The starting design is a 70-residue minibinder that lays its first and third helices against a mostly helical surface of 5-carboxymethyl-2-hydroxymuconate Delta-isomerase from Phyllobacteriaceae. All structures and binding outcomes here are computed predictions, not assay results.

Target sequence: MPHITIEYSAGSSRRIDIDALARAVHSAAQSSGHFAPNVVRTFAQEANFSCVADEADDNCFVQIIMRMAPGRTREVRKEISQLVFAAAAYAVAKELERGRLGLRIDITESDPELSVSRNTLPL

Starting binder sequence: SFVDAILDMFRDLLAMAAAGGFSASQTELYERYREIAEEAKRREERGELSETEQLIAEQSKVLLDAIAAQ

Predicted starting complex, target first:
């Protein structure tokens, strides 16, 4: 059930290959070994408006929020976040080296009593 | 460059893990990646890797160890 949202600041797509970033993040989540096959969903979206740090024109920020069902230990969640973050960093390594990009991941857990879903995608 | 070697290793190990393919082990490939991971550690100790490069190398080692344990 992991749902990954990649949100990036306005204008970042001019310097970042968002398709490559989303694919890297998606693949890393699947490679973690902590999710059933074919349950990862990864979305990337540009902010319509953003203020980043001191608002210099070249500032970019990419944040990744990974929502998953509860039940994994804190240690497992840390392993997942580190692997997915490394994949994102890999995909944007040139922009990180240029020094005008922030990158972040956070993990949240859903409440199963408040989640309702129906999935007809093939497994 | 050595940084490129780290990045190529990470990409390859991710693909191997994603395919469910801790495929038939090739001792030569494992040894190459192990050597890259060890050299990355030495360069980290000398302050020659960025934080991003350190993270990617560390996660490559995690993947490599997981494959070897299969």
């Amino acid at each position: 059930m992991p749902h990954i949202t990649i949100e990036y600041s306005a204008g970042s797509s001019r310097r970042i290959d968002i398709d490559a970033l989303a694919r890297a993040v998606h693949s890393a989540a699947q490679s973690s070994g902590h999710f059933a096959p074919n349950v990862v969903r990864t979305f990337a979206q540009e902010a319509n408006f953003s203020c980043v740090a001191d608002e210099a024109d070249d500032n970019c920020f990419v944040q990744i929020i990974m929502r998953m069902a509860p039940g994994r230990t804190r240690e497992v969640r840390k392993e997942i976040s580190q692997l997915v973050f490394a994949a994102a960093a890999y995909a944007v390594a040139k922009e990180l080296e240029r020094g005008r990009l922030g990158l972040r991941i956070d993990i949240t857990e859903s409440d199963p009593e408040l989640s309702v879903s129906r999935n007809t995608l093939p497994l | 460059s050595f940084v490129d070697a780290i990045l190529d290793m990470f990409r390859d190990l991710l693909a191997m893990a994603a395919a469910g393919g801790f495929s038939a082990s090739q001792t030569e490939l494992y040894e190459r990646y192990r050597e890259i991971a060890e050299e990355a550690k030495r360069r980290e100790e000398r302050g020659e890797l960025s934080e991003t490069e350190q993270l990617i190398a560390e996660q490559s080692k995690v993947l490599l160890d997981a494959i070897a344990a299969q």

On binder helix 1, F10 rests against the target's L83, A86, A87 and Y90. Binder L7 and R11 also meet Y90, while L14 and A17 lie by the target's A28 to S31 stretch. Helix 3 sets T52, L55, I56, Q59 and L63 along the target from Q82 to L96, and the binder's loop residue S50 hydrogen-bonds to target E97. This design is the first reference, meaning the best so far, on which each mutant is built.

## Mutant 1: L7A and A17R

With L7A and A17R, predicted affinity is lower than the reference's. Both helix 1 positions keep their partners, A7 touching target Y90 and R17 target S31. Alanine may cover the tyrosine ring less well than leucine, but the two effects cannot be separated.

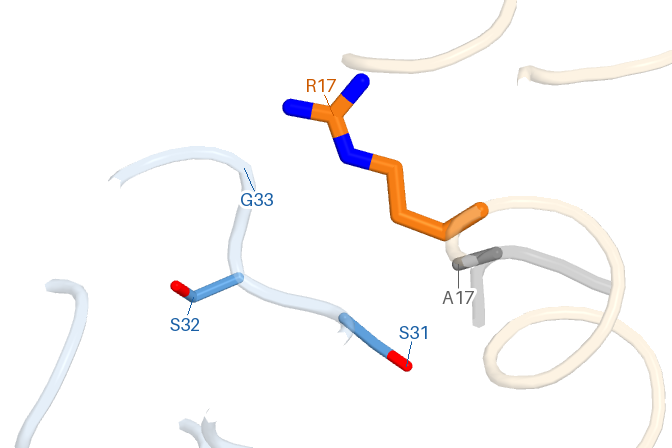
A17R beside target S31, S32 and G33, with the old side chain gray, the new one orange and target residues blue. These views use one predicted model apiece and draw its polar contacts as dashes; the discussion ignores those that don't recur across predictions.

## Mutant 2: F10L and R11V

The F10L, R11V mutant is predicted to engage the target far less strongly than the reference. It cannot be placed reliably, so its contacts are unknown. Both changes shrink helix 1 side chains that meet target Y90, and leucine may not span the nonpolar patch that phenylalanine covers.

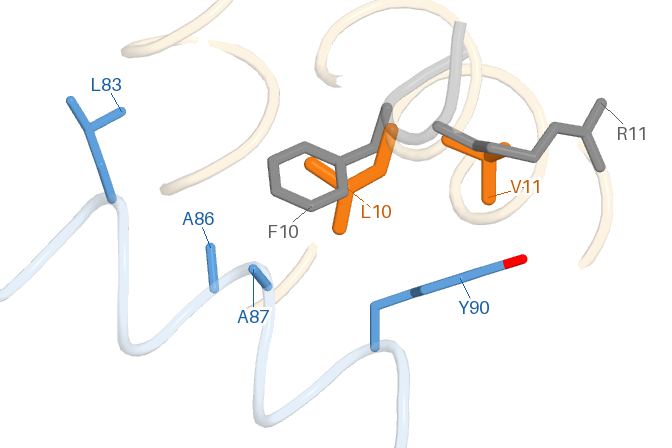
F10L and R11V facing target L83, A86, A87 and Y90.

## Mutant 3: L55D

Compared with the reference, the binder carrying L55D shows a large loss of predicted affinity. The helix 3 leucine lies against target F85 and A86, and no dependable bound structure emerges with aspartate. In this sequence, a charge beside those nonpolar residues may be costly to strip of water.

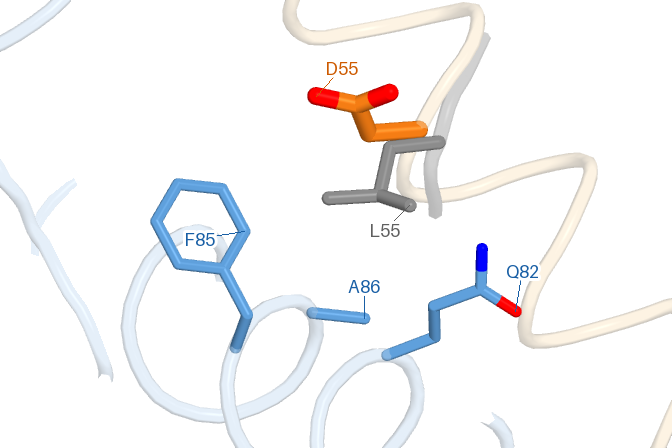
L55D overlaid on the earlier design's pose, near target Q82, F85 and A86.

## Mutant 4: L7H and A18R

The computed affinity of the L7H, A18R mutant is higher than the reference's. H7 keeps leucine's contact with target Y90. Where A18 only grazes target S31, the longer R18 lies against Q30 and S31 and hydrogen-bonds to Q30. That polar reach plausibly helps, though histidine may contribute too. Both changes enter the reference.

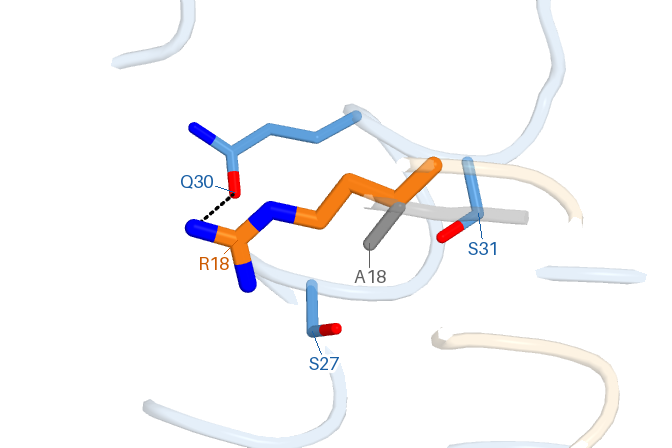
A18R beside target S27, Q30 and S31.

## Mutant 5: F10V and R18G

With F10V and R18G, the binder is expected to engage far less strongly than the reference. Its placement is uncertain. Valine probably falls short of the target patch from L83 to Y90, while glycine removes the side chain bonded to target Q30 and may loosen helix 1.

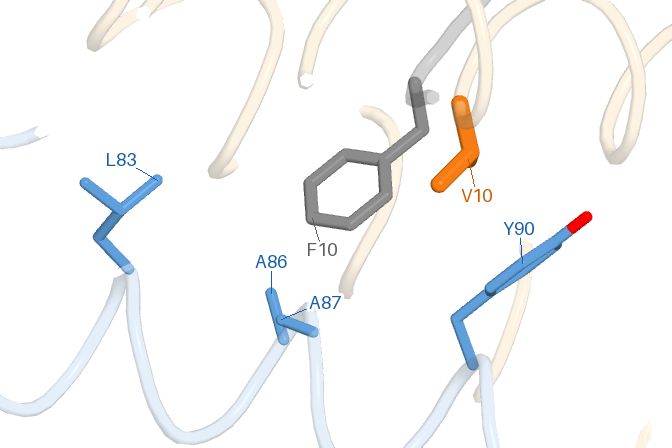
F10V opposite target L83, A86, A87 and Y90.

## Mutant 6: L14Y and L55K

Relative to the reference, L14Y with L55K brings a large drop in modelled affinity, and no trustworthy pose. Binder L14 normally meets target A28 and L83, where tyrosine may be too bulky. Lysine would bring a charge to the target's nonpolar F85 and A86.

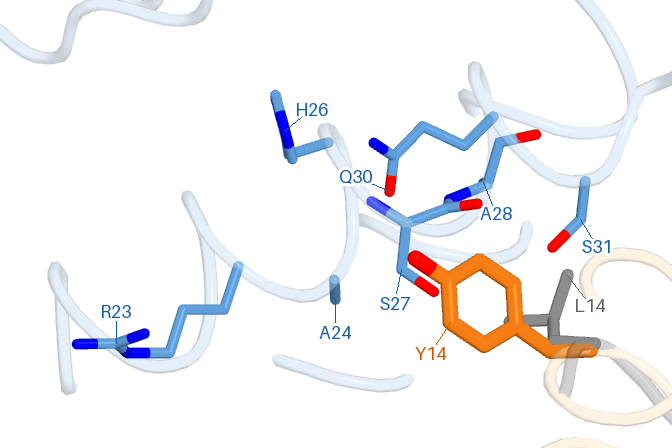
L14Y overlaid on the earlier design's pose, near target A24, S27, A28 and S31.

## Mutant 7: F10T and L14Q

Predicted affinity with F10T and L14Q is far lower than the reference's. No reliable complex is available to inspect. Both changes put polar groups on the nonpolar face of helix 1, which likely suits target A28, L83 and A87 poorly.

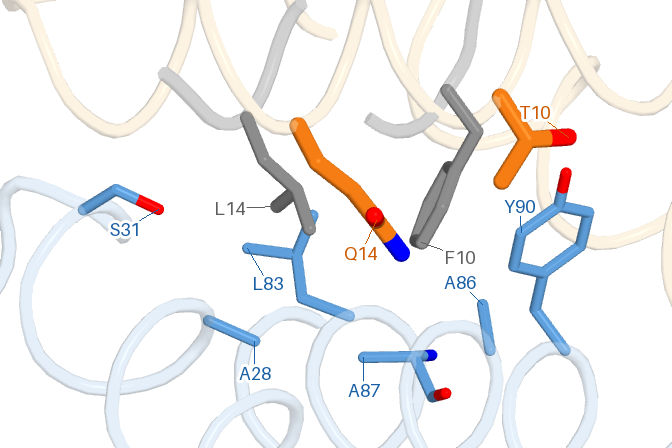
L14Q and F10T with target A28, S31, L83, A86, A87 and Y90.

## Mutant 8: L55D and Q59G

The L55D, Q59G mutant is predicted to engage more strongly than the reference, and replaces it. D55 keeps target F85 but leaves A86. Q59 rested on target Q82 and A86, which G59 only brushes. Elsewhere, binder L14, I56 and E58 gain contact with target S27, A89 and Q82 respectively, while L14 loses its backbone hydrogen bond to S31 and R18 its packing on Q30.

L55D alone was very damaging in the starting design, so context matters. Removing the glutamine side chain may let helix 3 settle differently, although H7 and R18 are also new since that attempt.

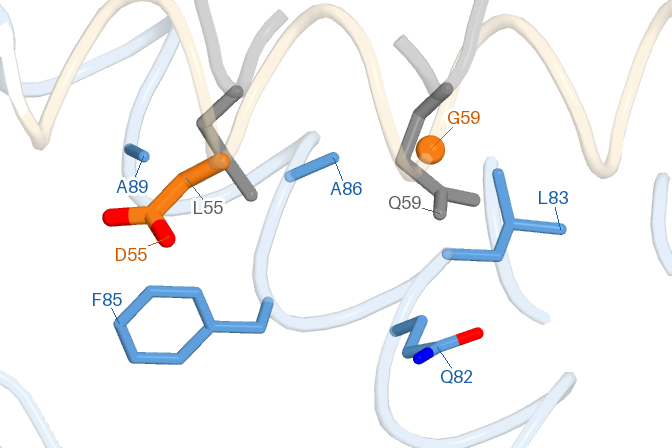
L55D and Q59G along target Q82, L83, F85, A86 and A89.

## Mutant 9: H7S and L14F

Against the reference, the binder carrying H7S and L14F shows a large loss of computed affinity. S7 still touches target Y90, and F14 adds target S31 to S27 and A28, but binder V62 parts from target L83. The larger ring may prop the surfaces apart, or serine may cover Y90 poorly.

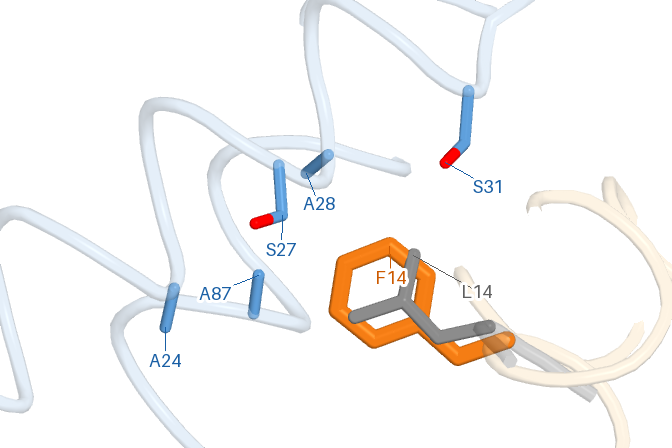
L14F among target A24, S27, A28, S31 and A87.

## Mutant 10: S50N and I56W

With S50N and I56W, expected affinity is far below the reference's. The mutant finds no convincing position on the target. Tryptophan may overcrowd the spot where helix 3's I56 meets target A89 and Y90, and asparagine may disturb the loop's hydrogen bond to target E97.

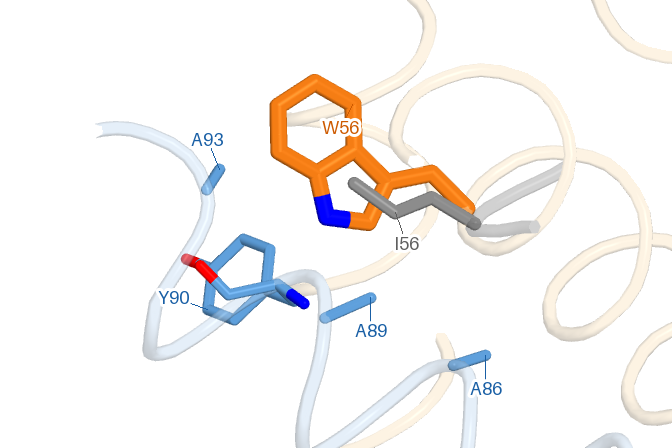
I56W overlaid on the earlier design's pose, near target A86, A89, Y90 and A93.

## Mutant 11: H7A and T52V

The H7A, T52V mutant is modelled as binding much less strongly than the reference. Valine keeps threonine's contacts with target A93 and L96, but without a hydroxyl it touches E97 instead of hydrogen-bonding to it. A7 still meets target Y90, and binder E58 loses target Q82. The missing bond and the smaller residue at position 7 are both plausible causes.

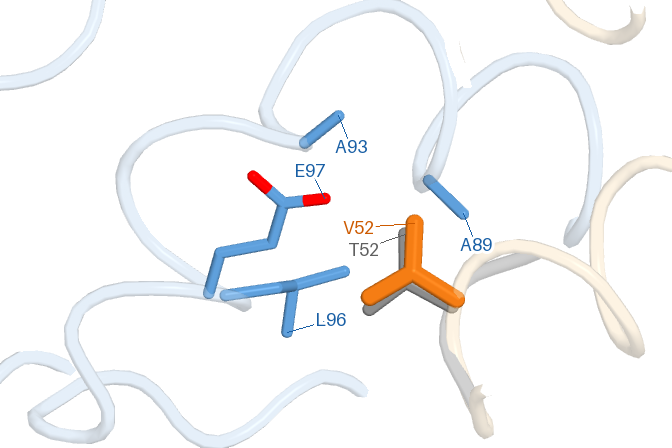
T52V near target A89, A93, L96 and E97.

## Mutant 12: F22P

Compared with the reference, the binder carrying F22P shows a gain in predicted affinity, and the change is kept. Neither residue at this loop position touches the target consistently, so contacts do not explain the gain. Proline might stiffen the loop.

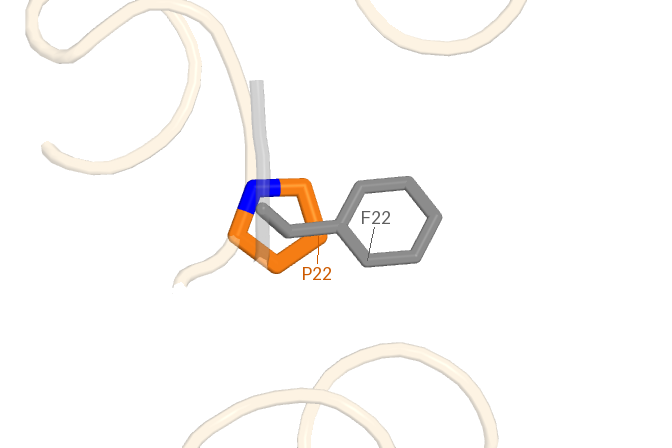
F22P, with no target residue close enough to be drawn.

## Mutant 13: R11A and A17H

The computed affinity of the R11A, A17H mutant is far lower than the reference's. H17 turns a glancing contact with target S31 into packing and a hydrogen bond to its backbone. A11 still touches target Y90, but perhaps covers less of the ring than arginine's long chain. An added hydrogen bond does not guarantee a better design.

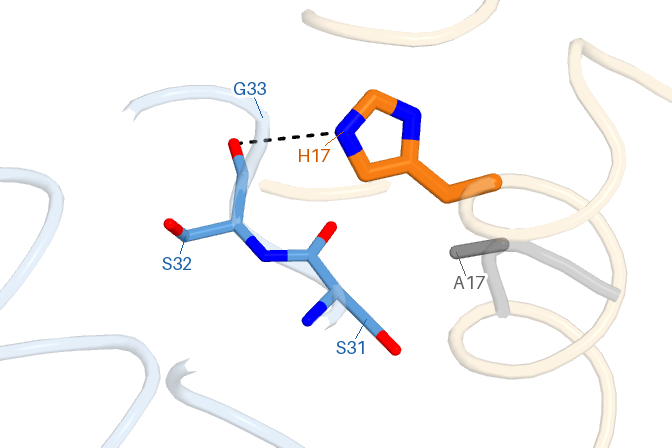
A17H beside target S31, S32 and G33.

## Mutant 14: F10L and D55L

With F10L and D55L, the binder is predicted to engage far more weakly than the reference. L10 keeps target Y90 but loses L83, A86 and A87, while L55 meets target F85 as aspartate did. Binder A17 gains target S31, but R11, L14 and I56 lose Y90, S27 and A89 respectively, suggesting a shift across the interface.

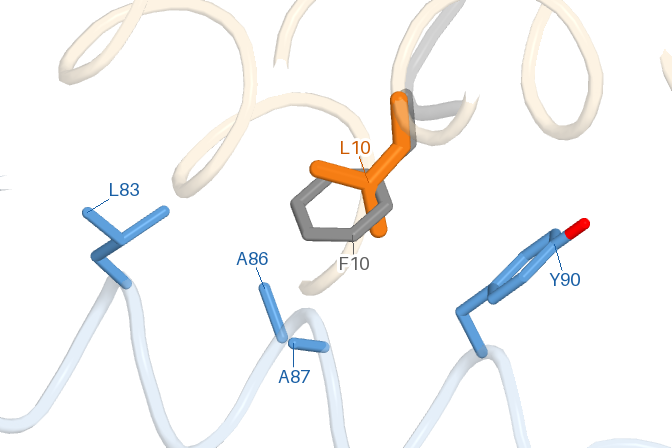
F10L facing target L83, A86, A87 and Y90.

## Mutant 15: A17R and E53Y

Relative to the reference, A17R with E53Y gives a gain in modelled affinity, and both are carried forward. R17 lies against target S31 and hydrogen-bonds to its backbone. On helix 3, Y53 reaches target E97, replacing a glutamate that had no steady contact and may have repelled it. Binder H7 gains a hydrogen bond to the target's Y90 backbone, T52 settles against target L96 and E97, and L14 leaves target A28. A17R fared worse alongside L7A, and neither change is tested alone.

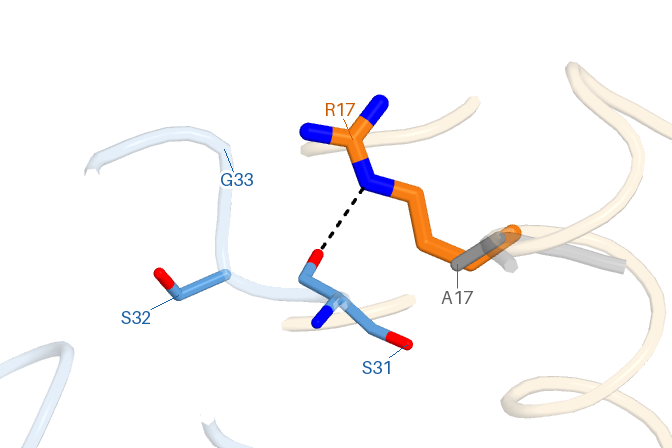
A17R next to target S31, S32 and G33.

## Mutant 16: F10L

With F10L alone, predicted affinity is far lower than the reference's. Leucine reaches target A86 and Y90 but not L83 or A87, and binder H7 loses its bond to the Y90 backbone. This isolates position 10 and suggests that the broad aromatic ring is needed to cover the patch.

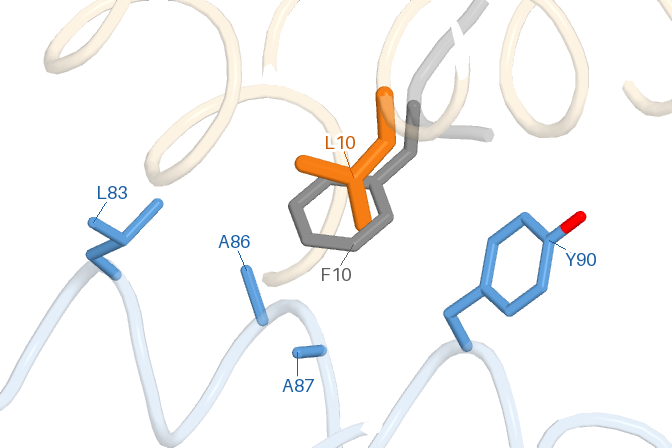
F10L against target L83, A86, A87 and Y90.

## Mutant 17: R17H and T52R

The R17H, T52R mutant is expected to bind far less strongly than the reference, and its bound position is unresolved. The compact T52 fits against target A93, L96 and E97, where arginine may be too large despite its complementary charge. Histidine could also alter the contact with target S31.

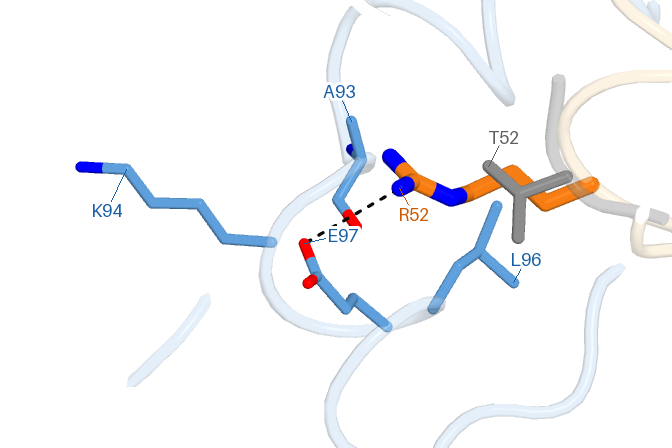
T52R near target A93, K94, L96 and E97.

## Mutant 18: H7I and I56L

Compared with the reference, the binder carrying H7I and I56L shows a large loss of predicted affinity. I7 touches target Y90 but cannot make histidine's hydrogen bond. L56 retains target A89 and Y90, yet binder V62 loses target E79. Either the lost bond or a subtly altered helix 3 fit could be responsible.

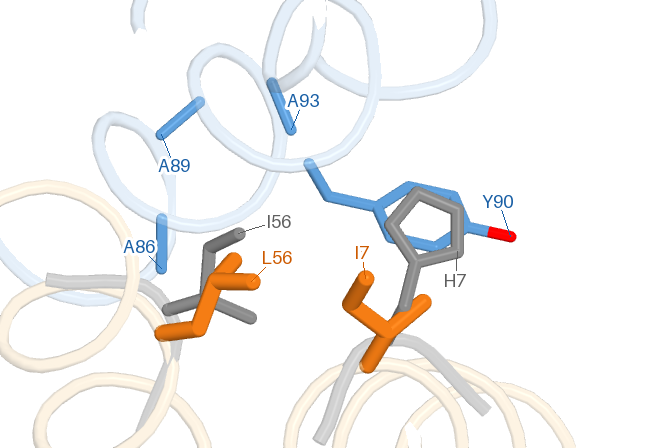
I56L and H7I with target A86, A89, Y90 and A93.

## The final design and what the target favors

The best design is mutant 15, predicted to bind far better than the start, with a confidently modelled interface. It carries L7H, A17R, A18R, F22P, E53Y, L55D and Q59G.

Final binder sequence: SFVDAIHDMFRDLLAMRRAGGPSASQTELYERYREIAEEAKRREERGELSETYQDIAEGSKVLLDAIAAQ

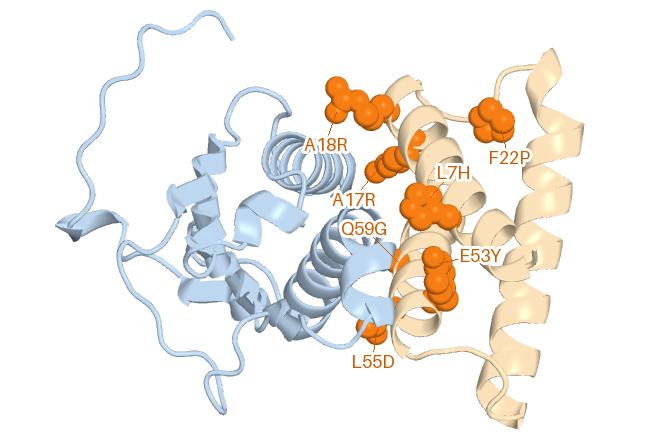
The final complex, with the target pale blue, the binder pale orange and side chains that differ from the start as orange spheres.

The predictions most clearly favor phenylalanine at binder position 10, spanning target L83, A86, A87 and Y90. Around it, they favor H7, R11 and I56 against target Y90, and a medium-sized nonpolar L14 by target S27. At one polar edge, the binder's long R17 and R18 donate hydrogen bonds to target S31 and S27. At the other, its small hydroxyl residues S50 and T52 bond to target E97, with Y53 alongside. These surrounding preferences come from paired changes and are less certain. Away from the interface, proline is favored at loop position 22.

On the binder, the predictions argue against smaller or polar residues at 10 and, more tentatively, against trimming 7 or 11, or adding bulk at 14, 52 or 56. Charge at 55 calls for care: aspartate beside target F85 is favored only in designs that also carry G59, so those neighboring helix turns are best considered together.